# An antibody Fv against a Leptolyngbyales antibiotic biosynthesis monooxygenase

The surface covered by this antibody Fv comprised a helical face, an adjoining proline-rich loop and a short stretch of strand on an antibiotic biosynthesis monooxygenase from Leptolyngbyales. Leucines and prolines made parts of it nonpolar, with charged side chains lying among and around them. All structures and binding effects described here were computed, and none was measured.

Target sequence: MTDFNDCLNHRIAQVAIGEFHAGTFAEAKRLYDEAVSTYGEGFKEAYLLQEQGTDKGISVILWDSEDSMKANVNDAYKSILKKLLPLFVSPPSLRTYEVVSEVRASEAEESQAEASKV

Starting Fv: VH: QVQLQQSGPRLVRPSQTLSLTCAISGDSVSNIFYYWSWIRQSPSRGLEWLGRTYIGKDVINDYAVSVKSRITVNPDTSRNQFTLQLNSVTPEDTALYYCARAAVLPWDDDDEKLFYWGQGTLVTVSS VL: QSALTQPASVSGSPGQSITISCTGTSSDVEDLNSVNWYQQHPDKAPKVLLYEVSKRPSGVSSRFSGSKSGNTASLTISGLQAEDQADYHCSSEPNPTEIVFGGGTKLTVL

Predicted structure:
Amino acid sequence: MTDFNDCLNHRIAQVAIGEFHAGTFAEAKRLYDEAVSTYGEGFKEAYLLQEQGTDKGISVILWDSEDSMKANVNDAYKSILKKLLPLFVSPPSLRTYEVVSEVRASEAEESQAEASKV
Amino acid sequence: QVQLQQSGPRLVRPSQTLSLTCAISGDSVSNIFYYWSWIRQSPSRGLEWLGRTYIGKDVINDYAVSVKSRITVNPDTSRNQFTLQLNSVTPEDTALYYCARAAVLPWDDDDEKLFYWGQGTLVTVSS
Amino acid sequence: QSALTQPASVSGSPGQSITISCTGTSSDVEDLNSVNWYQQHPDKAPKVLLYEVSKRPSGVSSRFSGSKSGNTASLTISGLQAEDQADYHCSSEPNPTEIVFGGGTKLTVL
Repeated sequence: MTDFNDCLNHRIAQVAIGEFHAGTFAEAKRLYDEAVSTYGEGFKEAYLLQEQGTDKGISVILWDSEDSMKANVNDAYKSILKKLLPLFVSPPSLRTYEVVSEVRASEAEESQAEASKV
Repeated sequence: QVQLQQSGPRLVRPSQTLSLTCAISGDSVSNIFYYWSWIRQSPSRGLEWLGRTYIGKDVINDYAVSVKSRITVNPDTSRNQFTLQLNSVTPEDTALYYCARAAVLPWDDDDEKLFYWGQGTLVTVSS
Repeated sequence: QSALTQPASVSGSPGQSITISCTGTSSDVEDLNSVNWYQQHPDKAPKVLLYEVSKRPSGVSSRFSGSKSGNTASLTISGLQAEDQADYHCSSEPNPTEIVFGGGTKLTVL
């Protein structure tokens, strides 16, 4: 068998970076959570980060593939962006990345569980 | 379908203010998906981004460092246009001036939605 | 002086491939953030040809491709055609509030 990883679709991370007007981060979080709650097939997880003591934020959204991202993001972005963009000091940057390495804290427990099934 | 129509004087004397207007049809200067930009082109310097305006919660203007002390870009929602004012011009400000619409994010792969240029206005600065 | 360096001219024959470079002026700075390419025919406004280094707008031929390596971005035109004769400009966004252009490249189709 070829390497198991060669058979998997590469996951995609969509990363947005920006700064909100003072006092608007809580509303921005509410809109973000609302938008994420509408995502369907292919969506994996989302993180909204705040740099402590600032109004600077980073969003990371993980997708199964670029195709699944495009199918979910186009319709949702315009609806939410109309409410969210005014909260930014200036428009955020947006970039798409391929996930090339992923390590989770429970990997030792998963390996142990798989070995116990032998 | 967006269209940008530029107007303004084509000859300006040194030390005066260069003023240009870009009228927008088929879109709004307050459209939160776009920056509204001024760019100029000359044989000696090529293309040179001058500045932009954006209407979000507030009006946001960004200006190129090289002209920051002399430039003002103003949006006008009632006339659906934006203007360029460049103070204290010299013959080195002689150029073809473009207004442009630029997407704040690349949410659409249509070329006119990504970046749309007006046709340009040649402005000569001489006495 | 432009913050991005392009060759002043490039030429090629129909059917050939050509490459136009766009090089940042500092090796310690990511001068090539969000690289775009614009095509400009004589007496016409520029139009976007590529964005974010390598992405093509809908309707732009797959003969146009872009890449970046180190501090140099490249536009490659394969299967050169007479209508490709134009000026080509690169741009980048070295910080969130500034856009800079290269000096431009005149492509001549022989």

Residues were numbered sequentially along each chain, without an antibody numbering scheme, and binder residues are marked VH or VL. Each variant added a mutation to the running best and was compared with it.

## CDR-H2 and the target loops

VH p.Tyr54Thr decreased predicted affinity, and the starting design remained the running best. Both tyrosine and threonine lay against target Pro91. An aromatic ring offers proline a broad, flat face that a small branched side chain cannot match, which may explain the loss. Salt bridges appeared elsewhere, from VL Asp31 to target Arg95 and from VL Lys55 to target Glu66, but evidently did not compensate.

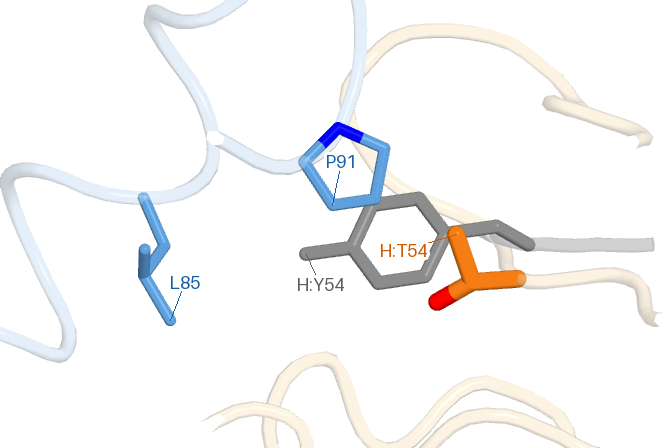
VH p.Tyr54Thr is shown near target Leu85 and Pro91, with the old side chain in gray, the new one in orange and target residues in blue. Only one of the repeated predictions is pictured each time, with dashes for its possible hydrogen bonds; the text goes by what most predictions agree on, which may be fewer bonds.

With VH p.Lys57Arg, predicted binding was stronger, and the mutation was carried forward. Lysine had only grazed target His21 and Pro86, whereas arginine rested against His21 and formed a hydrogen bond with it. The longer reach and planar guanidinium group of arginine plausibly suited the histidine. A salt bridge also formed between VH Asp108 and target Lys78, so the gain may not have been entirely local.

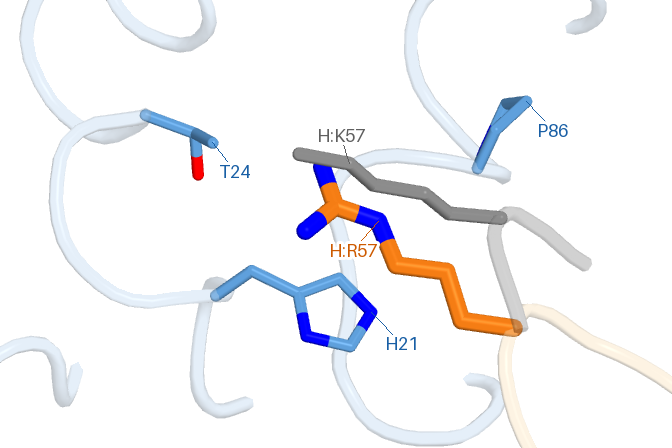
VH p.Lys57Arg is shown with target His21, Thr24 and Pro86.

## CDR-H3 and CDR-H1 over the nonpolar patch

VH p.Leu105Ile, in CDR-H3, left predicted affinity about the same and was not retained. Leucine contacted target Leu81, Pro92 and Leu94, and isoleucine kept the leucines but lost Pro92. Moving the branch closer to the backbone preserved size and hydrophobicity, which appeared sufficient for this patch.

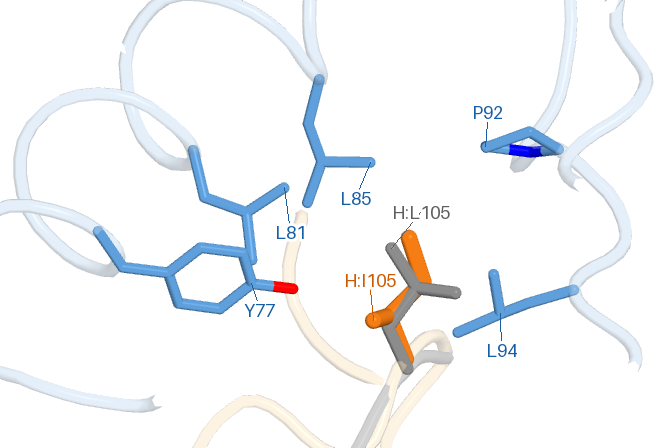
VH p.Leu105Ile is shown among target Tyr77, Leu81, Leu85, Pro92 and Leu94.

Predicted binding was essentially unchanged by VH p.Tyr35Phe in CDR-H1, so tyrosine stayed. Either ring sat against target Pro91. Because these residues differ only by a hydroxyl group, the comparison suggested that the hydroxyl contributed little.

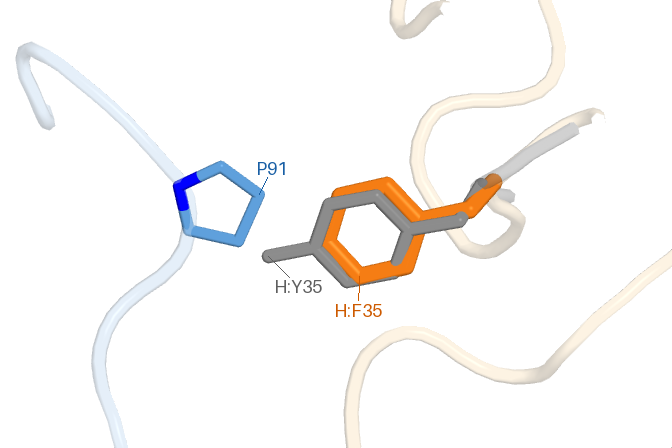
VH p.Tyr35Phe is shown beside target Pro91.

## The light chain beside the target strand

VL p.Pro94Ala, in CDR-L3, had no appreciable effect on predicted affinity and was set aside. Proline made only a glancing contact with target Arg95, and alanine had no persistent partner on the target. Neither that contact nor the backbone restraint of proline seemed important here.

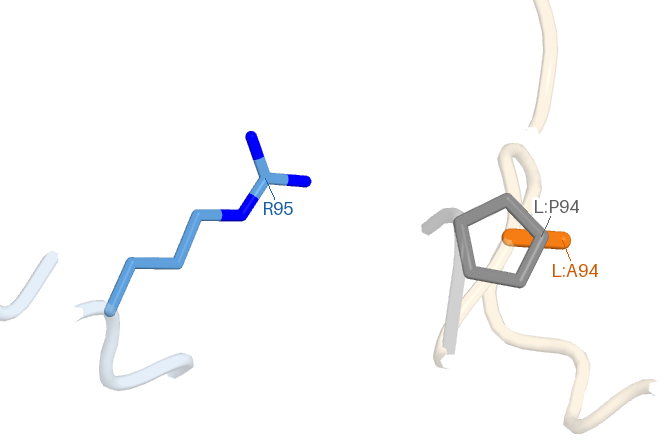
VL p.Pro94Ala is shown with target Arg95.

The CDR-L1 variant VL p.Glu30Asp roughly matched the running best in predicted binding and did not replace it. Glutamate had brushed target Arg95, while aspartate, with the same charge but a methylene shorter, made no stable contact. Although an acid can pair with arginine, this marginal encounter had probably supplied little.

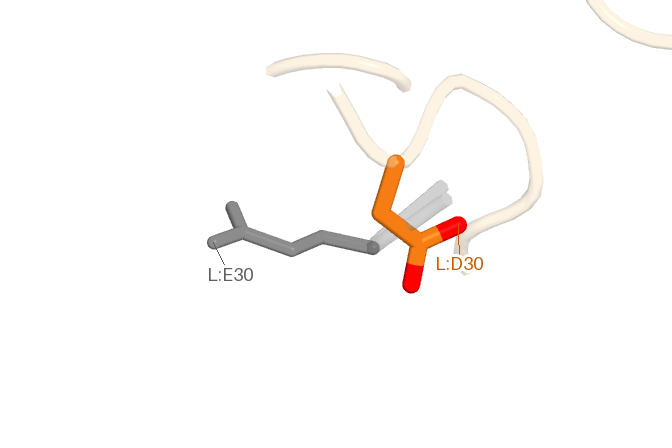
VL p.Glu30Asp is shown with the old binder laid onto the new pose and no target residue close enough to be drawn.

## The heavy chain along the helix and neighbouring loops

Predicted affinity increased with VH p.Ile32Val in CDR-H1, and this variant, which also carried VH Arg57, became the running best. Isoleucine had contacted target Leu85 and Pro86, and valine engaged Lys82 as well. Valine keeps the β-branch with one carbon fewer, which may have let it sit more snugly against the helix. Isoleucine had also reached Lys82 in the starting model, however, so that contact alone was an incomplete explanation.

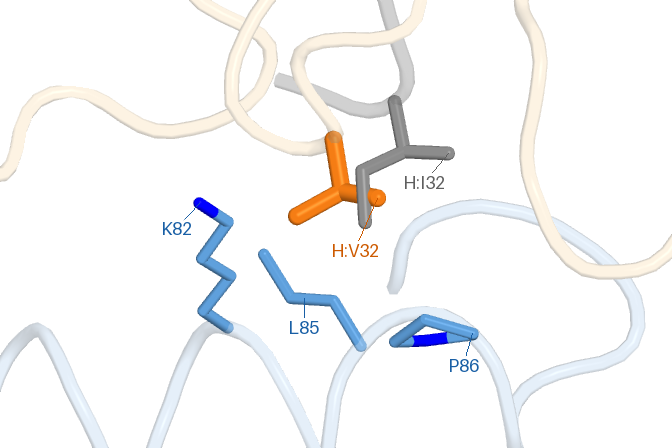
VH p.Ile32Val is shown with target Lys82, Leu85 and Pro86.

VH p.Asp58Tyr, in CDR-H2, made predicted binding weaker and was discarded. Aspartate scarcely reached target His21, whereas tyrosine lay against it. The closer contact did not explain the result, although a bulky ring may have been awkward beside VH Arg57, which engaged the same histidine.

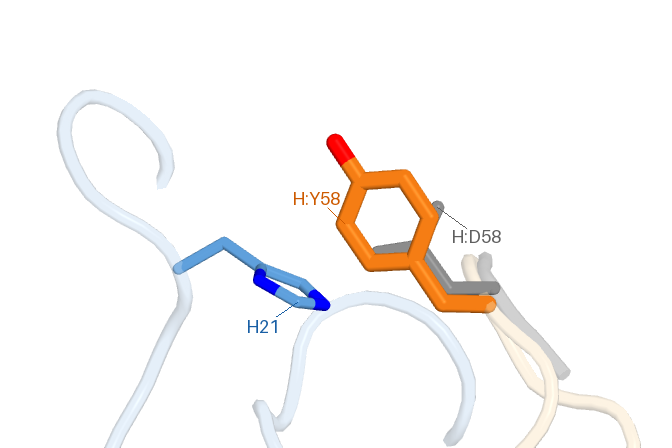
VH p.Asp58Tyr is shown beside target His21.

In CDR-H1, VH p.Val32Leu decreased predicted affinity, and valine was kept. Leucine remained against target Pro86 but lost the contacts that valine made with Lys82 and Leu85. It is larger than valine and branches farther from the backbone. Together with the isoleucine comparison, this suggested that the site favored a compact shape over added hydrophobic bulk.

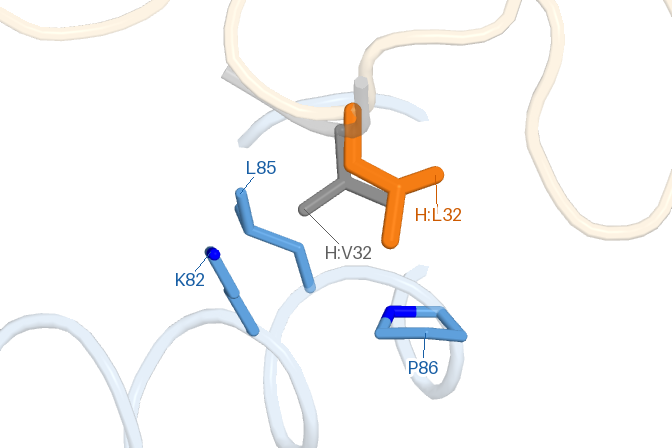
VH p.Val32Leu is shown with target Lys82, Leu85 and Pro86.

For VH p.Tyr35Ile, predicted binding was comparable to that of the running best, which stood. Isoleucine preserved the contact that tyrosine made with target Pro91. Elsewhere, the salt bridge from VH Asp108 to target Lys78 disappeared, as did a contact between VL Asn33 and target Arg95, without evident net cost. Since phenylalanine had also been tolerated, VH position 35 appeared able to use either aromatic or aliphatic surface.

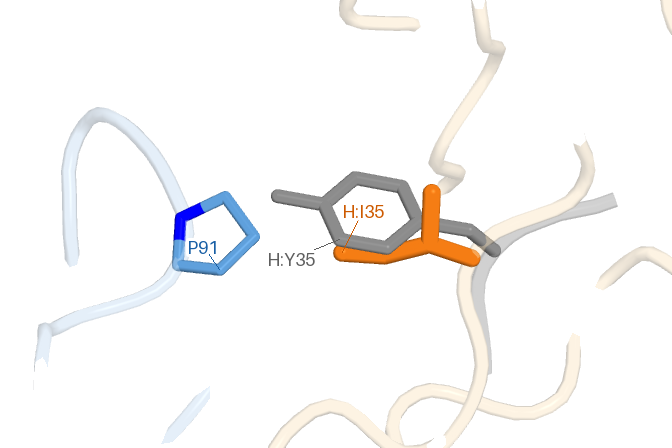
VH p.Tyr35Ile is shown beside target Pro91.

## CDR-H3 between helix and strand

VH p.Leu105Ile, now tested with VH Val32 present, left predicted affinity level and was not adopted. In this background leucine contacted target Pro92 and Leu94, and isoleucine only Leu94. The contact between VL Asn33 and target Arg95 was also lost. Reaching Pro92 from this position thus seemed dispensable in both backgrounds.

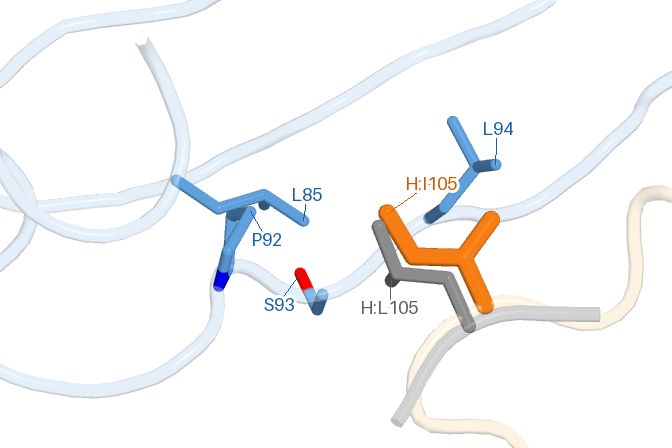
VH p.Leu105Ile is shown with target Leu85, Pro92, Ser93 and Leu94.

VH p.Trp107Leu gave stronger predicted binding and was incorporated into the running best. Tryptophan had pressed against target Val73 and Leu81, while leucine only skimmed those residues and Leu94. These lighter contacts did not account for the gain. One possibility was that the large, rigid indole fitted poorly, and that leucine eased the fit while keeping the position nonpolar.

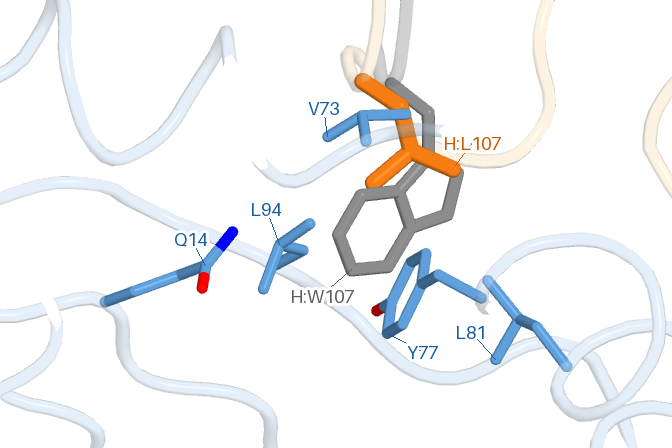
VH p.Trp107Leu is shown among target Gln14, Val73, Tyr77, Leu81 and Leu94.

## Polar contacts around the patch

Predicted affinity held steady with VH p.Asp58Ser in CDR-H2, and aspartate was retained. Its faint contact with target His21 gave way to no lasting contact for serine. VH Arg57 lost its hydrogen bond to target His21, while VH Leu107 settled against target Val73. These changes may have offset each other, or the hydrogen bond may have been only part of the benefit of arginine. Set beside the tyrosine variant, the result suggested that small size mattered more than charge at VH position 58.

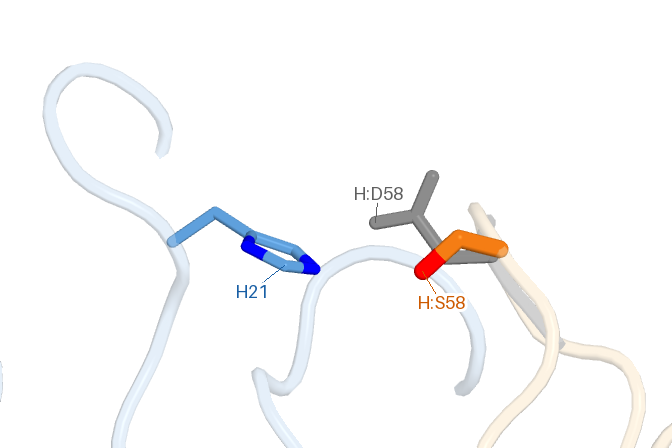
VH p.Asp58Ser is shown beside target His21.

VH p.Asp109Pro, in CDR-H3, made little difference to predicted binding and was not carried forward. Aspartate formed a salt bridge with target Lys70, and proline had no consistent contact with the target. Exposed salt bridges often yield little net energy because both charges must shed water to pair, which may have been the case here.

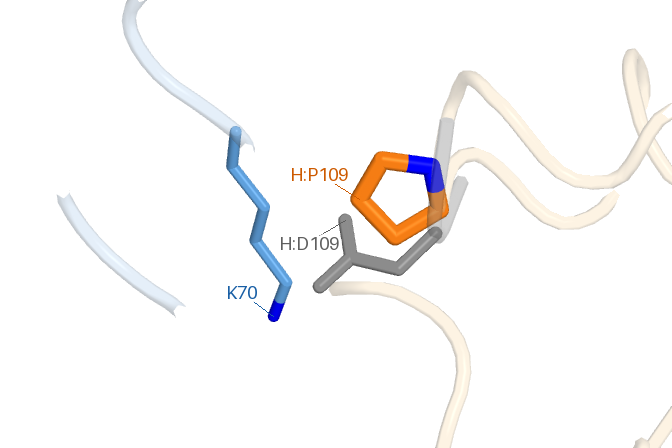
VH p.Asp109Pro is shown with target Lys70.

With VL p.Ser34Pro in CDR-L1, predicted affinity was about the same, and the running best was unchanged. Serine formed a hydrogen bond with target Arg95, whereas proline, which lacks a hydroxyl, touched it only lightly. The bond apparently added little, perhaps because water could satisfy the arginine equally well.

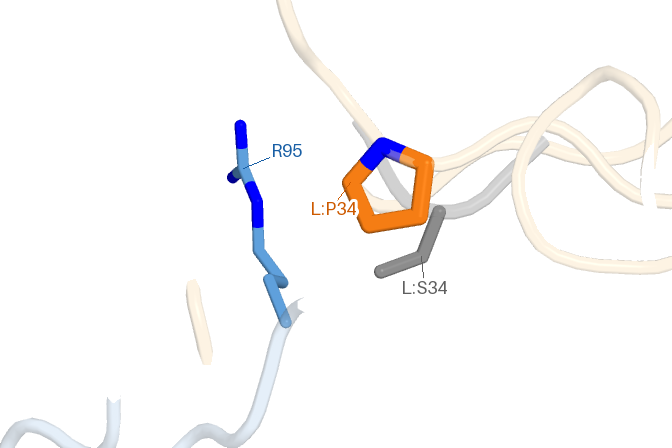
VL p.Ser34Pro is shown with target Arg95.

## The interface as a whole

The best design of the series carried VH p.Ile32Val/p.Lys57Arg/p.Trp107Leu with an unchanged VL. Its predicted binding was far stronger than that of the starting design, and its interface was modelled with confidence.

Final Fv: VH: QVQLQQSGPRLVRPSQTLSLTCAISGDSVSNVFYYWSWIRQSPSRGLEWLGRTYIGRDVINDYAVSVKSRITVNPDTSRNQFTLQLNSVTPEDTALYYCARAAVLPLDDDDEKLFYWGQGTLVTVSS VL: QSALTQPASVSGSPGQSITISCTGTSSDVEDLNSVNWYQQHPDKAPKVLLYEVSKRPSGVSSRFSGSKSGNTASLTISGLQAEDQADYHCSSEPNPTEIVFGGGTKLTVL

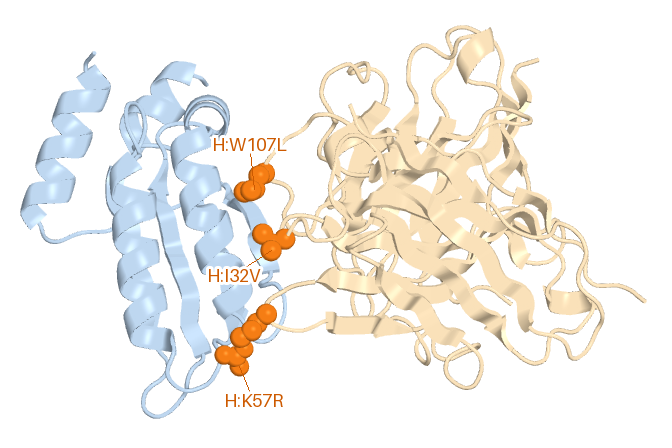
The whole final complex is shown with the target in pale blue, the binder in pale orange and the side chains that differ from the start as orange spheres.

The predictions favored a largely nonpolar, heavy-chain interface with side chains sized to fit. On the target helix, VH Val32 covered Lys82, Leu85 and Pro86 and was preferred to isoleucine or leucine. VH Phe33 lay across target Lys78, Leu81, Lys82 and Leu85, although it was never varied. Target Pro91 was surrounded by VH Tyr35, Tyr54 and Val104. Of these, position 54 favored its aromatic ring over threonine, while position 35 accepted phenylalanine or isoleucine. Either leucine or isoleucine served at VH position 105 against target Leu94, and leucine was preferred to tryptophan at VH position 107.

Among polar positions, the predictions favored arginine over lysine at VH position 57, facing target His21, with a small residue such as aspartate or serine next to it. The salt bridge from VH Asp109 to target Lys70 and the hydrogen bond from VL Ser34 to target Arg95 could each be given up with little predicted effect. The contact of VH Ile60 with target Ser90, the hydrogen bond from VL Lys55 to target Thr96 and a possibly repulsive approach of VH Lys113 to target Lys78 were not probed. The choices that the predictions argued against were all in VH: leucine at position 32, threonine at 54, tyrosine at 58 and tryptophan at 107.